# Side-chain swaps in an antibody against toxin CcdB

The target is toxin CcdB from Enterovirga rhinocerotis: MRQFSVCRLKGRSGTLSGRLVVVLQHDLLSDLRTRIVAPLLSLTEADAIGRIAPEVAFGGRRYRLCLYELMTIDISSLSEPSGTVDVHDAVMRGIDQIFAGV

The starting antibody Fv, with heavy (HC) and light (LC) chains each numbered sequentially: VH: QVQLVQSGAEVKKPGASVKVSCRASGYTVSTTEISWVRQAPGQGLEWMGWIVEQFDIEDYSQKLQGRVTMTTDTSTNTVYMELRTLQSDDTAVYYCARGEEDDDDNYFTGNFDVWGQGTTVTVSS VL: DVVMTQSPLSLPVTLGQPASISCRSSQSRLPWGRKILVNWFQQGPGQSPRRLIYKTSNRASGVPDRFSGSGSGTDFTLKISRVEAEDVGVYYCMQARDGLPTFGGGTKVEIK

Modelled complex:
């Protein structure tokens, strides 16, 4: 699972399977069993806009990458990647705003 | 043109198992959600579980966890639902249903656009 | 877990008159800030269910325009502007947006 891969959550009893997420965790941490992810929501579903939910194009559609809804997921609960997104600068700006207020 | 055709009616005794097939035509079954929904006589719809072969996703209702298994045979474009350790309250019509492909959202919504004809399973002693 | 509660359980209607079915969810929001969206299904006597409405207000292909869906938060409504004889059956609401699907208990529509 590489950084900025687009995956789906795989179900367990009581989990939200099938949701699109983007892996945010840097590849240098790939020996960890978990990944930090954020969801891709449709433009009509996302509550926030701006740097904390940047617009992302994937698979011919536009989404909000909702950085304010981070989640730590066991790697066994992530599907094979459907692709990647080029979001490094947008993610860094959003993360700076969320954690440092800048 | 998309159809889901289910196997025929079954009569079973308590403690047995049943395996119902759902054959898809007009599309590749592994690419979408297939849910199973059952309906006891005179009662409402009860979701049992779903499978999305493409993503290796299988989820089952808490009530049925441990008794139900869903599998896909891609060579025959067929999904199976097996319910084990049958009791009389498992008497129902069992439906397979497809979730709609490629909607505008990034998730499967249980938007069941195609339903099978139903399979009656009767559990009696 | 999201519980979907339908009312009424039985709805006798007069041909040509409007009808309205209510569906209420136990929660207004789901994890990750998502709002609840509701699907509606119709099941005629002895038939498989069929889709009427998806994502609260979108009419499925082939469904007459006398059917409409609306709602937000915890309250959702299916309306039939002019009931016809073929509208007899049981109507189910359902949510599956952010978890395991849950159906309402059903509303039986019948001609009086």

All structures and binding effects here are inferred by computation, not observed in experiments.

## Round 1: What do HC p.Phe108Trp and LC p.Asp98Leu do?

Predicted binding is essentially unchanged, so the starting design remains the incumbent. In CDR-H3, Phe108 grazes CcdB's Arg8 and Gly18, while the larger tryptophan rests against Arg8. In CDR-L3, Asp98 has no lasting contact, and leucine only brushes the target's Thr15 and Arg19. These small additions bring no evident net gain.

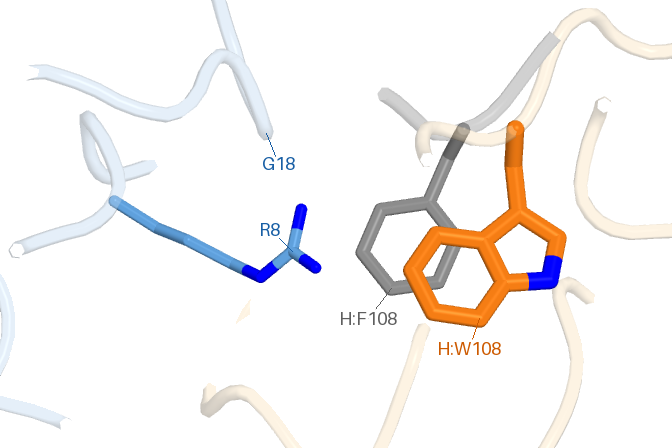
HC p.Phe108Trp with CcdB Arg8 and Gly18, showing the old side chain in gray, the new in orange and target residues in blue. Each close-up shows one of several predicted models, with close polar atoms joined by dashes; some don't hold up in repeat predictions, and the text doesn't count them.

## Round 2: How do HC p.Asp59Tyr and LC p.Arg34Tyr fare?

The pair underperforms the incumbent in silico. Asp59 in CDR-H2 hydrogen-bonds to CcdB's Ser17 and Arg12 backbone. Arg34 in CDR-L1 lies against the target's Leu41, near the like-charged Arg19. The variant has no reliable pose, so the tyrosines' contacts are unknown. Losing Asp59's bonds may outweigh any relief from repulsion.

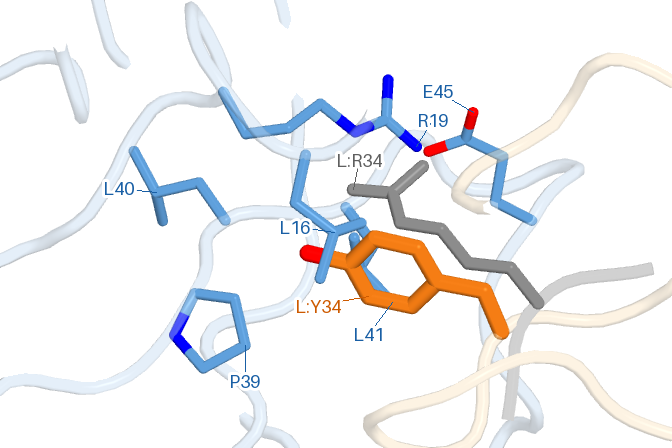
LC p.Arg34Tyr with CcdB Arg19, Leu41 and nearby residues.

## Round 3: What follows from HC p.Ile57Arg and HC p.Tyr107Leu?

Together they are expected to reduce affinity. Ile57 in CDR-H2 sits against CcdB's Lys10 and Ser17, while Tyr107 in CDR-H3 touches and hydrogen-bonds to the target's Glu45. Arginine could be repelled by Lys10, and leucine has no hydroxyl to offer, but the variant cannot be placed with confidence.

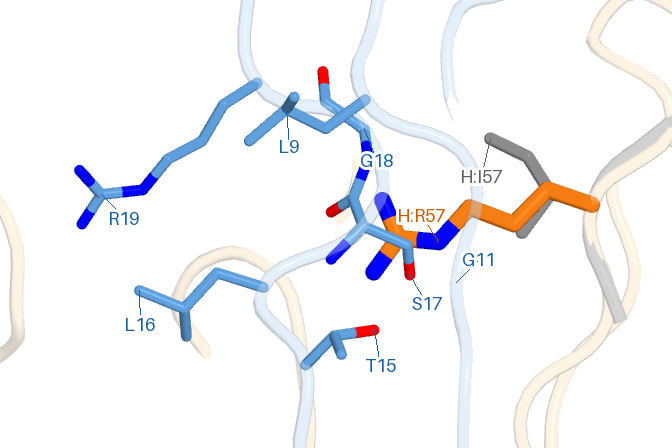
HC p.Ile57Arg, overlaid on the earlier design's pose, with CcdB Leu16, Ser17 and nearby residues.

## Round 4: What happens with HC p.Asn106Gly and HC p.Tyr107Ile?

These CDR-H3 swaps are predicted to boost binding greatly, and the variant becomes the incumbent. Glycine keeps Asn106's backbone hydrogen bond to CcdB's Arg8, while giving up contacts with Leu20, Leu40 and Tyr63. Isoleucine lies against the target's Arg19, where tyrosine engaged Glu45, and HC Asp105 gains a backbone hydrogen bond to CcdB's Tyr63.

Glycine's flexibility may let the loop settle better, though neither swap is tested alone. The tyrosine's bond is evidently dispensable here, so its loss need not explain round 3.

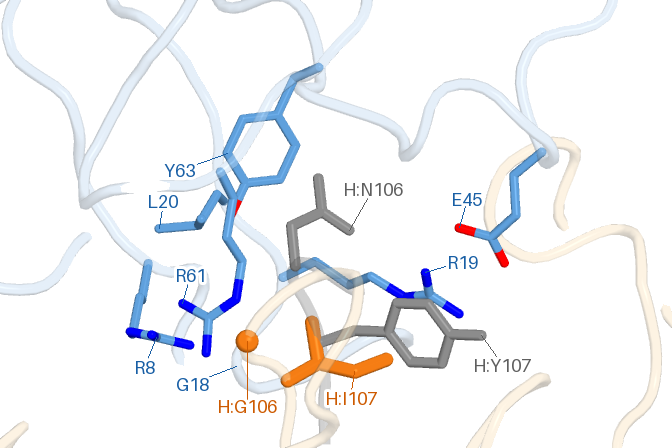
HC p.Asn106Gly and p.Tyr107Ile with CcdB Arg8, Arg19, Glu45, Tyr63 and nearby residues.

## Round 5: What comes of HC p.Ile57Gln and HC p.Asp59Thr?

The variant underperforms badly in silico and is dropped. In the incumbent, Ile57 leans on CcdB's Lys10 and Asp59 hydrogen-bonds to its Ser17. No dependable pose emerges for the replacements. Glutamine is more polar than isoleucine, and threonine lacks aspartate's charge, so either could unsettle CDR-H2 against this target loop.

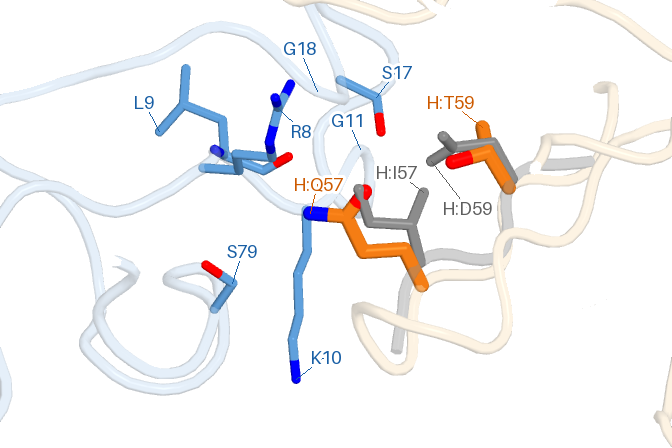
HC p.Ile57Gln and p.Asp59Thr, overlaid on the earlier design's pose, with CcdB Lys10, Ser17 and nearby residues.

## Round 6: What if HC p.Asp59Thr is paired with HC p.Asp105Asn?

A steep drop in affinity is expected, and the incumbent stays. Asp105 in CDR-H3 bonds through backbone to CcdB's Tyr63 but sits near the like-charged Glu45. Asparagine should ease that repulsion, though the pose is too uncertain to tell. Suspicion falls on the swap shared with round 5, which alters the partner of the target's Ser17.

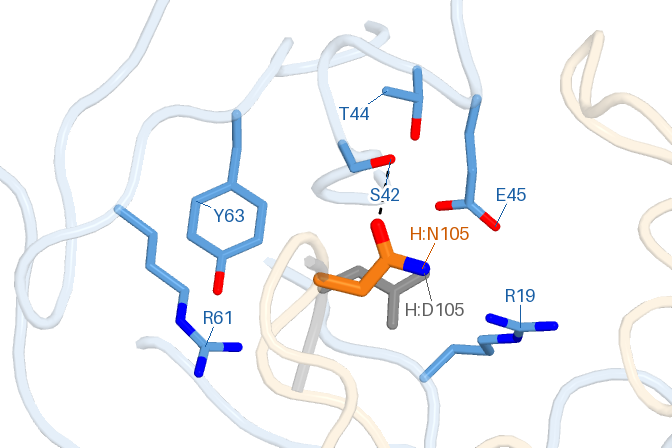
HC p.Asp105Asn with CcdB Glu45, Tyr63 and nearby residues.

## Round 7: What is the effect of HC p.Glu101Ser and LC p.Leu30Met?

The combination is predicted to diminish binding sharply. Glu101 in CDR-H3 forms a salt bridge with CcdB's Arg8, whereas Leu30 in CDR-L1 has no regular target contact. The variant's placement is uncertain, but a short, neutral serine cannot supply that bridge, making it the likelier cause.

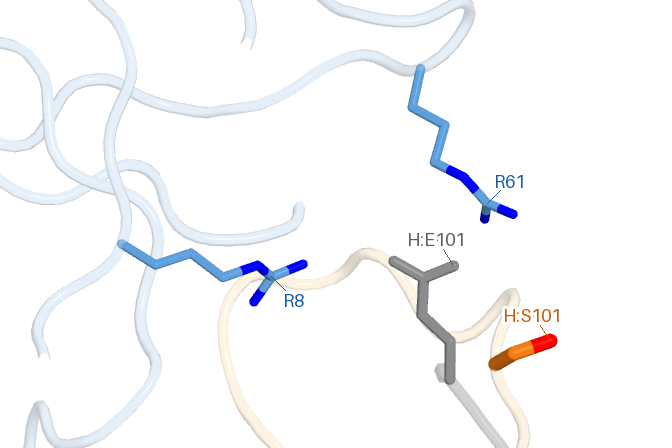
HC p.Glu101Ser with CcdB Arg8 and Arg61.

## Round 8: How does HC p.Asp56Gln compare?

This lone swap is expected to reduce affinity. Asp56 in CDR-H2 makes a salt bridge with CcdB's Lys10. Glutamine hydrogen-bonds to that lysine and adds a backbone-to-backbone bond with the target's Gly11. Neutral bonds apparently do not make up for the lost charge pairing.

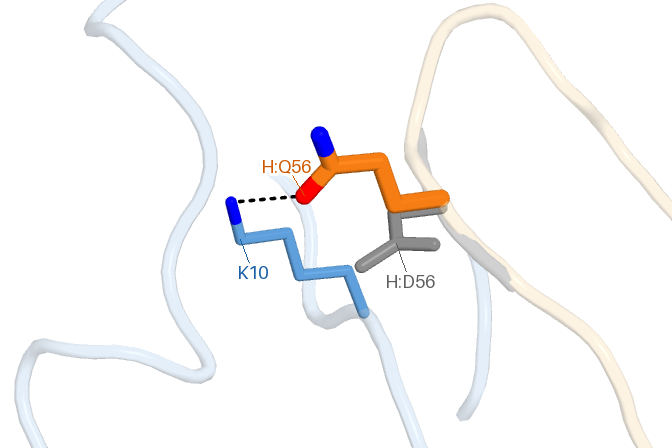
HC p.Asp56Gln with CcdB Lys10, the old binder overlaid on the new pose.

## Round 9: What does LC p.Gly99Val change?

It outperforms the incumbent in silico and takes its place. Gly99 in CDR-L3 grazes CcdB's Thr15, and valine only brushes Gly14, Thr15 and Leu16. However, the pose shifts: the target's Leu16 leaves LC Trp32 and nestles against HC Trp47, Trp50 and Asp59. Valine may act indirectly, restricting its loop so that this hydrophobic leucine finds better shelter.

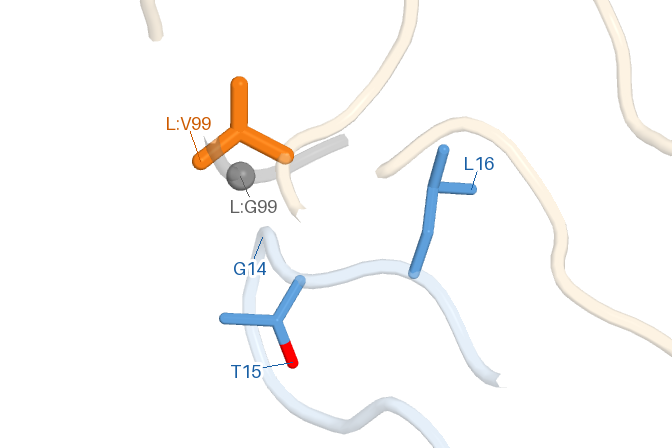
LC p.Gly99Val with CcdB Gly14, Thr15 and Leu16.

## Round 10: Where do LC p.Pro31Arg and LC p.Pro101Ala lead?

Predicted binding is greatly diminished, so both prolines stay. Pro101 in CDR-L3 presses against CcdB's Leu16, a contact alanine loses. In CDR-L1, Pro31 has no persistent contact, but arginine meets Leu16. That leucine returns to LC Trp32 and leaves HC Trp47, Trp50 and Asp59. Undoing round 9's arrangement probably outweighs new contacts with the target's Ser42 and Arg19.

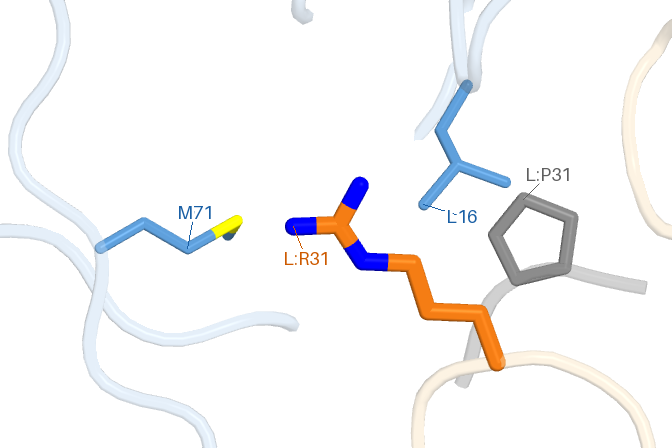
LC p.Pro31Arg with CcdB Leu16 and Met71.

## Round 11: What about LC p.Arg97Tyr and LC p.Leu100Glu?

These CDR-L3 swaps underperform the incumbent in silico. Arg97 forms a salt bridge with CcdB's Glu45, while tyrosine finds no stable partner. Leu100 covers the target's Gly14 and Leu16, while glutamate merely skims Ser13 and Gly14. Leu16 also parts from HC Trp47 and Trp50. Either lost charge pairing or lost hydrophobic cover could be responsible.

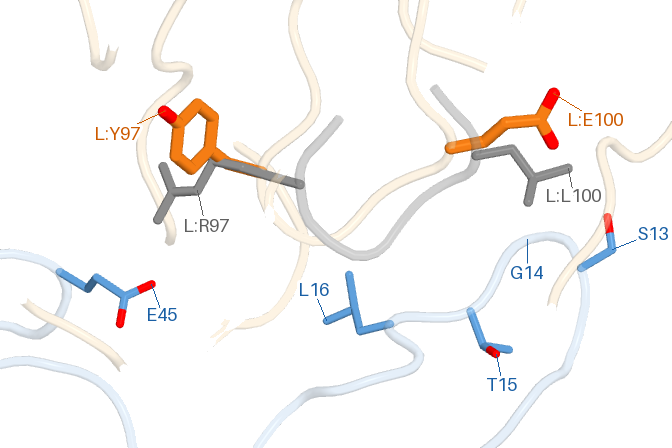
LC p.Arg97Tyr and p.Leu100Glu with CcdB Glu45 and the Ser13 to Leu16 stretch.

## Round 12: What does HC p.Asp59Gln do on its own?

It is expected to reduce affinity severely. Asp59 now touches CcdB's Leu16 and Ser17, hydrogen-bonding to the serine's side chain and backbone. Glutamine still touches Ser17 but bonds to the target's Gly14 backbone instead, and Leu16 slips from HC Trp47 and Trp50. Aspartate's short carboxylate seems to hold this loop in position, consistent with the tyrosine and threonine results.

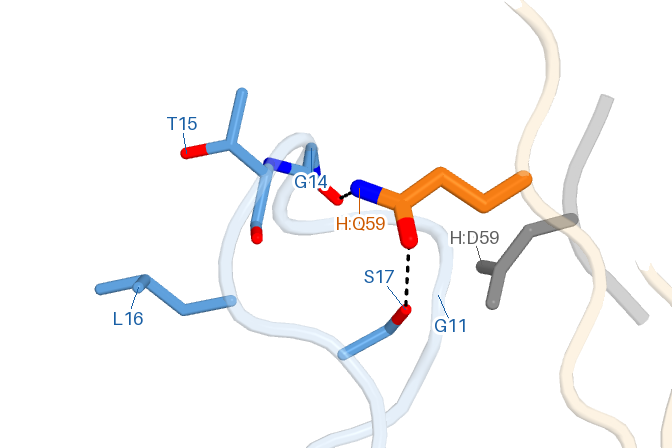
HC p.Asp59Gln with CcdB Gly14, Leu16, Ser17 and nearby residues.

## Round 13: How do HC p.Trp50Tyr and HC p.Asp59Glu perform?

In silico, this CDR-H2 pair underperforms by a wide margin. Tyrosine retains Trp50's contact with CcdB's Leu16 and hydrogen-bonds to the Ser17 backbone. Glutamate still bonds to Ser17 but loses Asp59's backbone bond and packing. HC Trp47 and LC Pro101 also lose Leu16. Charge alone may not suffice at HC 59, though the smaller ring at HC 50 could share the blame.

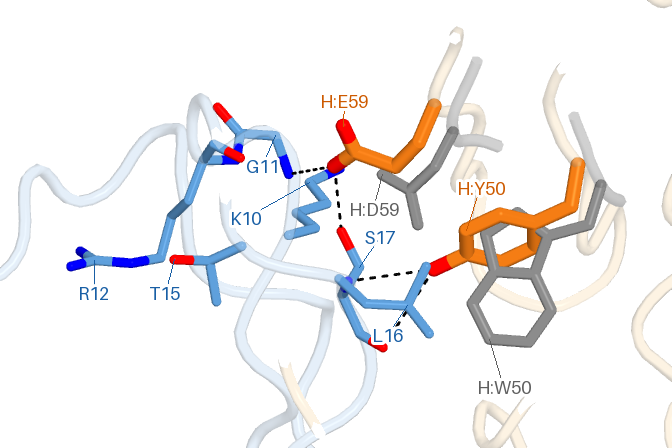
HC p.Trp50Tyr and p.Asp59Glu with CcdB Leu16, Ser17 and nearby residues.

## Round 14: What results from LC p.Arg97Ile?

The swap is predicted to diminish binding, and arginine stays. Its salt bridge to CcdB's Glu45 gives way to a glancing contact between isoleucine and the target's Arg19. Tyrosine also loses this bridge in round 11, and this single swap strengthens the inference that the positive charge matters.

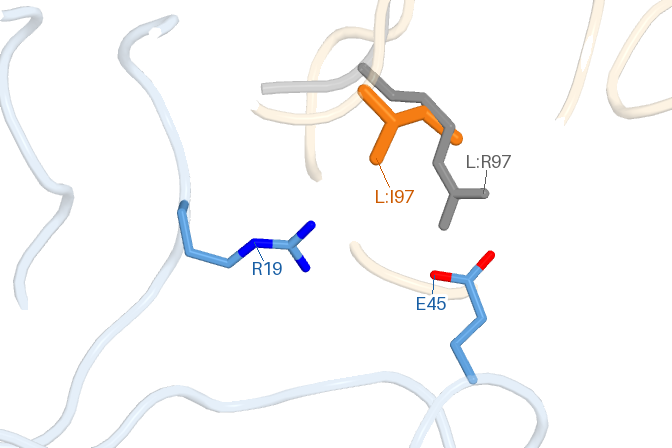
LC p.Arg97Ile with CcdB Arg19 and Glu45.

## Round 15: What do HC p.Asp103Glu and HC p.Asp105Ser bring?

These CDR-H3 swaps are expected to enhance affinity, and both join the incumbent. Glu103 preserves Asp103's backbone hydrogen bond to CcdB's Arg61. Ser105 removes a negative charge near the target's Glu45 and only lightly touches its surroundings. LC Arg34 moves away from CcdB's Arg19, trading a salt bridge with Glu45 for bridges with Asp47 and Glu69.

Better charge matching is a plausible cause, but neither swap is isolated. Asparagine also neutralizes HC 105 in round 6, where the Asp59 swap may mask any benefit.

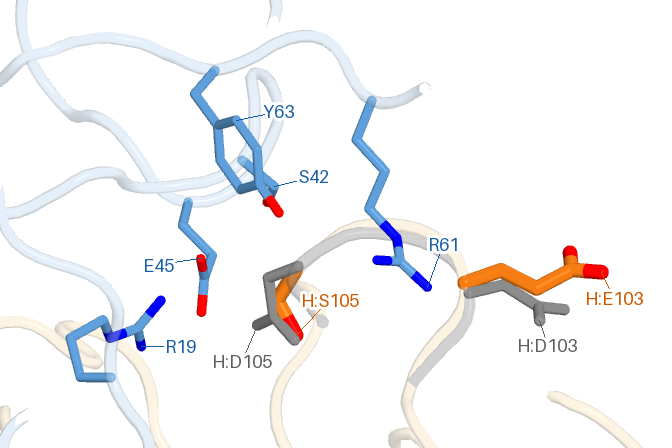
HC p.Asp103Glu and p.Asp105Ser with CcdB Arg19, Ser42, Glu45, Arg61 and Tyr63.

## Round 16: What is the effect of LC p.Ala96Gly?

A large reduction in affinity is predicted, and the incumbent stands. Ala96 in CDR-L3 just grazes CcdB's Leu16, and glycine makes no lasting contact. The pose shifts, with Leu16 leaving HC Trp47 and Trp50 for LC Trp32. So faint a contact hardly explains the drop, but glycine may loosen the loop that helps seat Leu16.

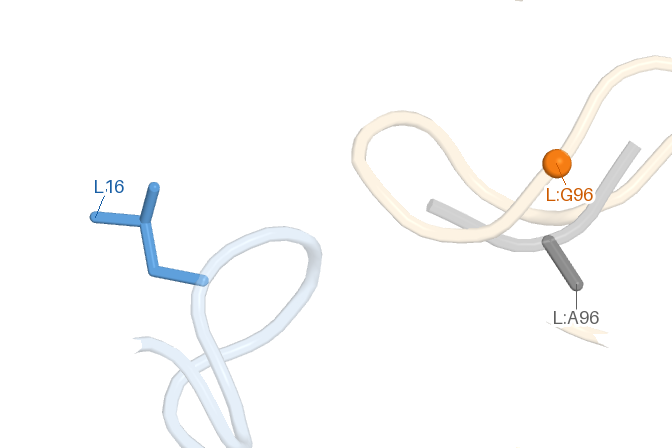
LC p.Ala96Gly with CcdB Leu16.

## What CcdB wants from a binder

The best design is the round 15 incumbent, which far outperforms the start in silico and has a confidently modelled interface. It carries HC p.Asp103Glu, p.Asp105Ser, p.Asn106Gly and p.Tyr107Ile, plus LC p.Gly99Val.

Its sequence is: VH: QVQLVQSGAEVKKPGASVKVSCRASGYTVSTTEISWVRQAPGQGLEWMGWIVEQFDIEDYSQKLQGRVTMTTDTSTNTVYMELRTLQSDDTAVYYCARGEEDEDSGIFTGNFDVWGQGTTVTVSS VL: DVVMTQSPLSLPVTLGQPASISCRSSQSRLPWGRKILVNWFQQGPGQSPRRLIYKTSNRASGVPDRFSGSGSGTDFTLKISRVEAEDVGVYYCMQARDVLPTFGGGTKVEIK

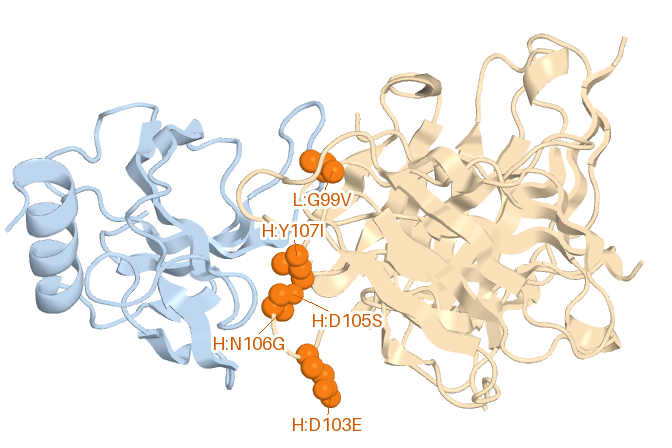
The whole final complex, with CcdB in pale blue, the binder in pale orange and side chains that differ from the start as orange spheres.

The predictions favor a hydrophobic cradle for CcdB's Leu16, built from framework HC Trp47, HC Trp50, LC Leu100 and LC Pro101, and supported by LC Ala96 and Val99. Beside it, they favor a short carboxylate at HC 59, bonded to the target's Ser17, which HC Ile57 also touches. LC Trp32 supplies a broad aromatic surface for CcdB's Leu9, Arg12, Pro39 and Met71.

They also favor matched charges. HC Asp56, HC Glu101 and LC Asp98 pair with the target's Lys10, Arg61 and Arg19, respectively, while LC Arg29, Arg34 and Arg97 meet its acidic Glu45, Asp47 and Glu69. In CDR-H3, the preferred combination is a small neutral residue at 105, glycine at 106 and isoleucine at 107, with backbone bonds from Glu103 and Gly106 to CcdB's Arg61 and Arg8.

The predictions argue against replacing HC Asp59, neutralizing HC Asp56 or LC Arg97, putting glycine at LC 96, and making swaps that draw CcdB's Leu16 away from the HC tryptophans.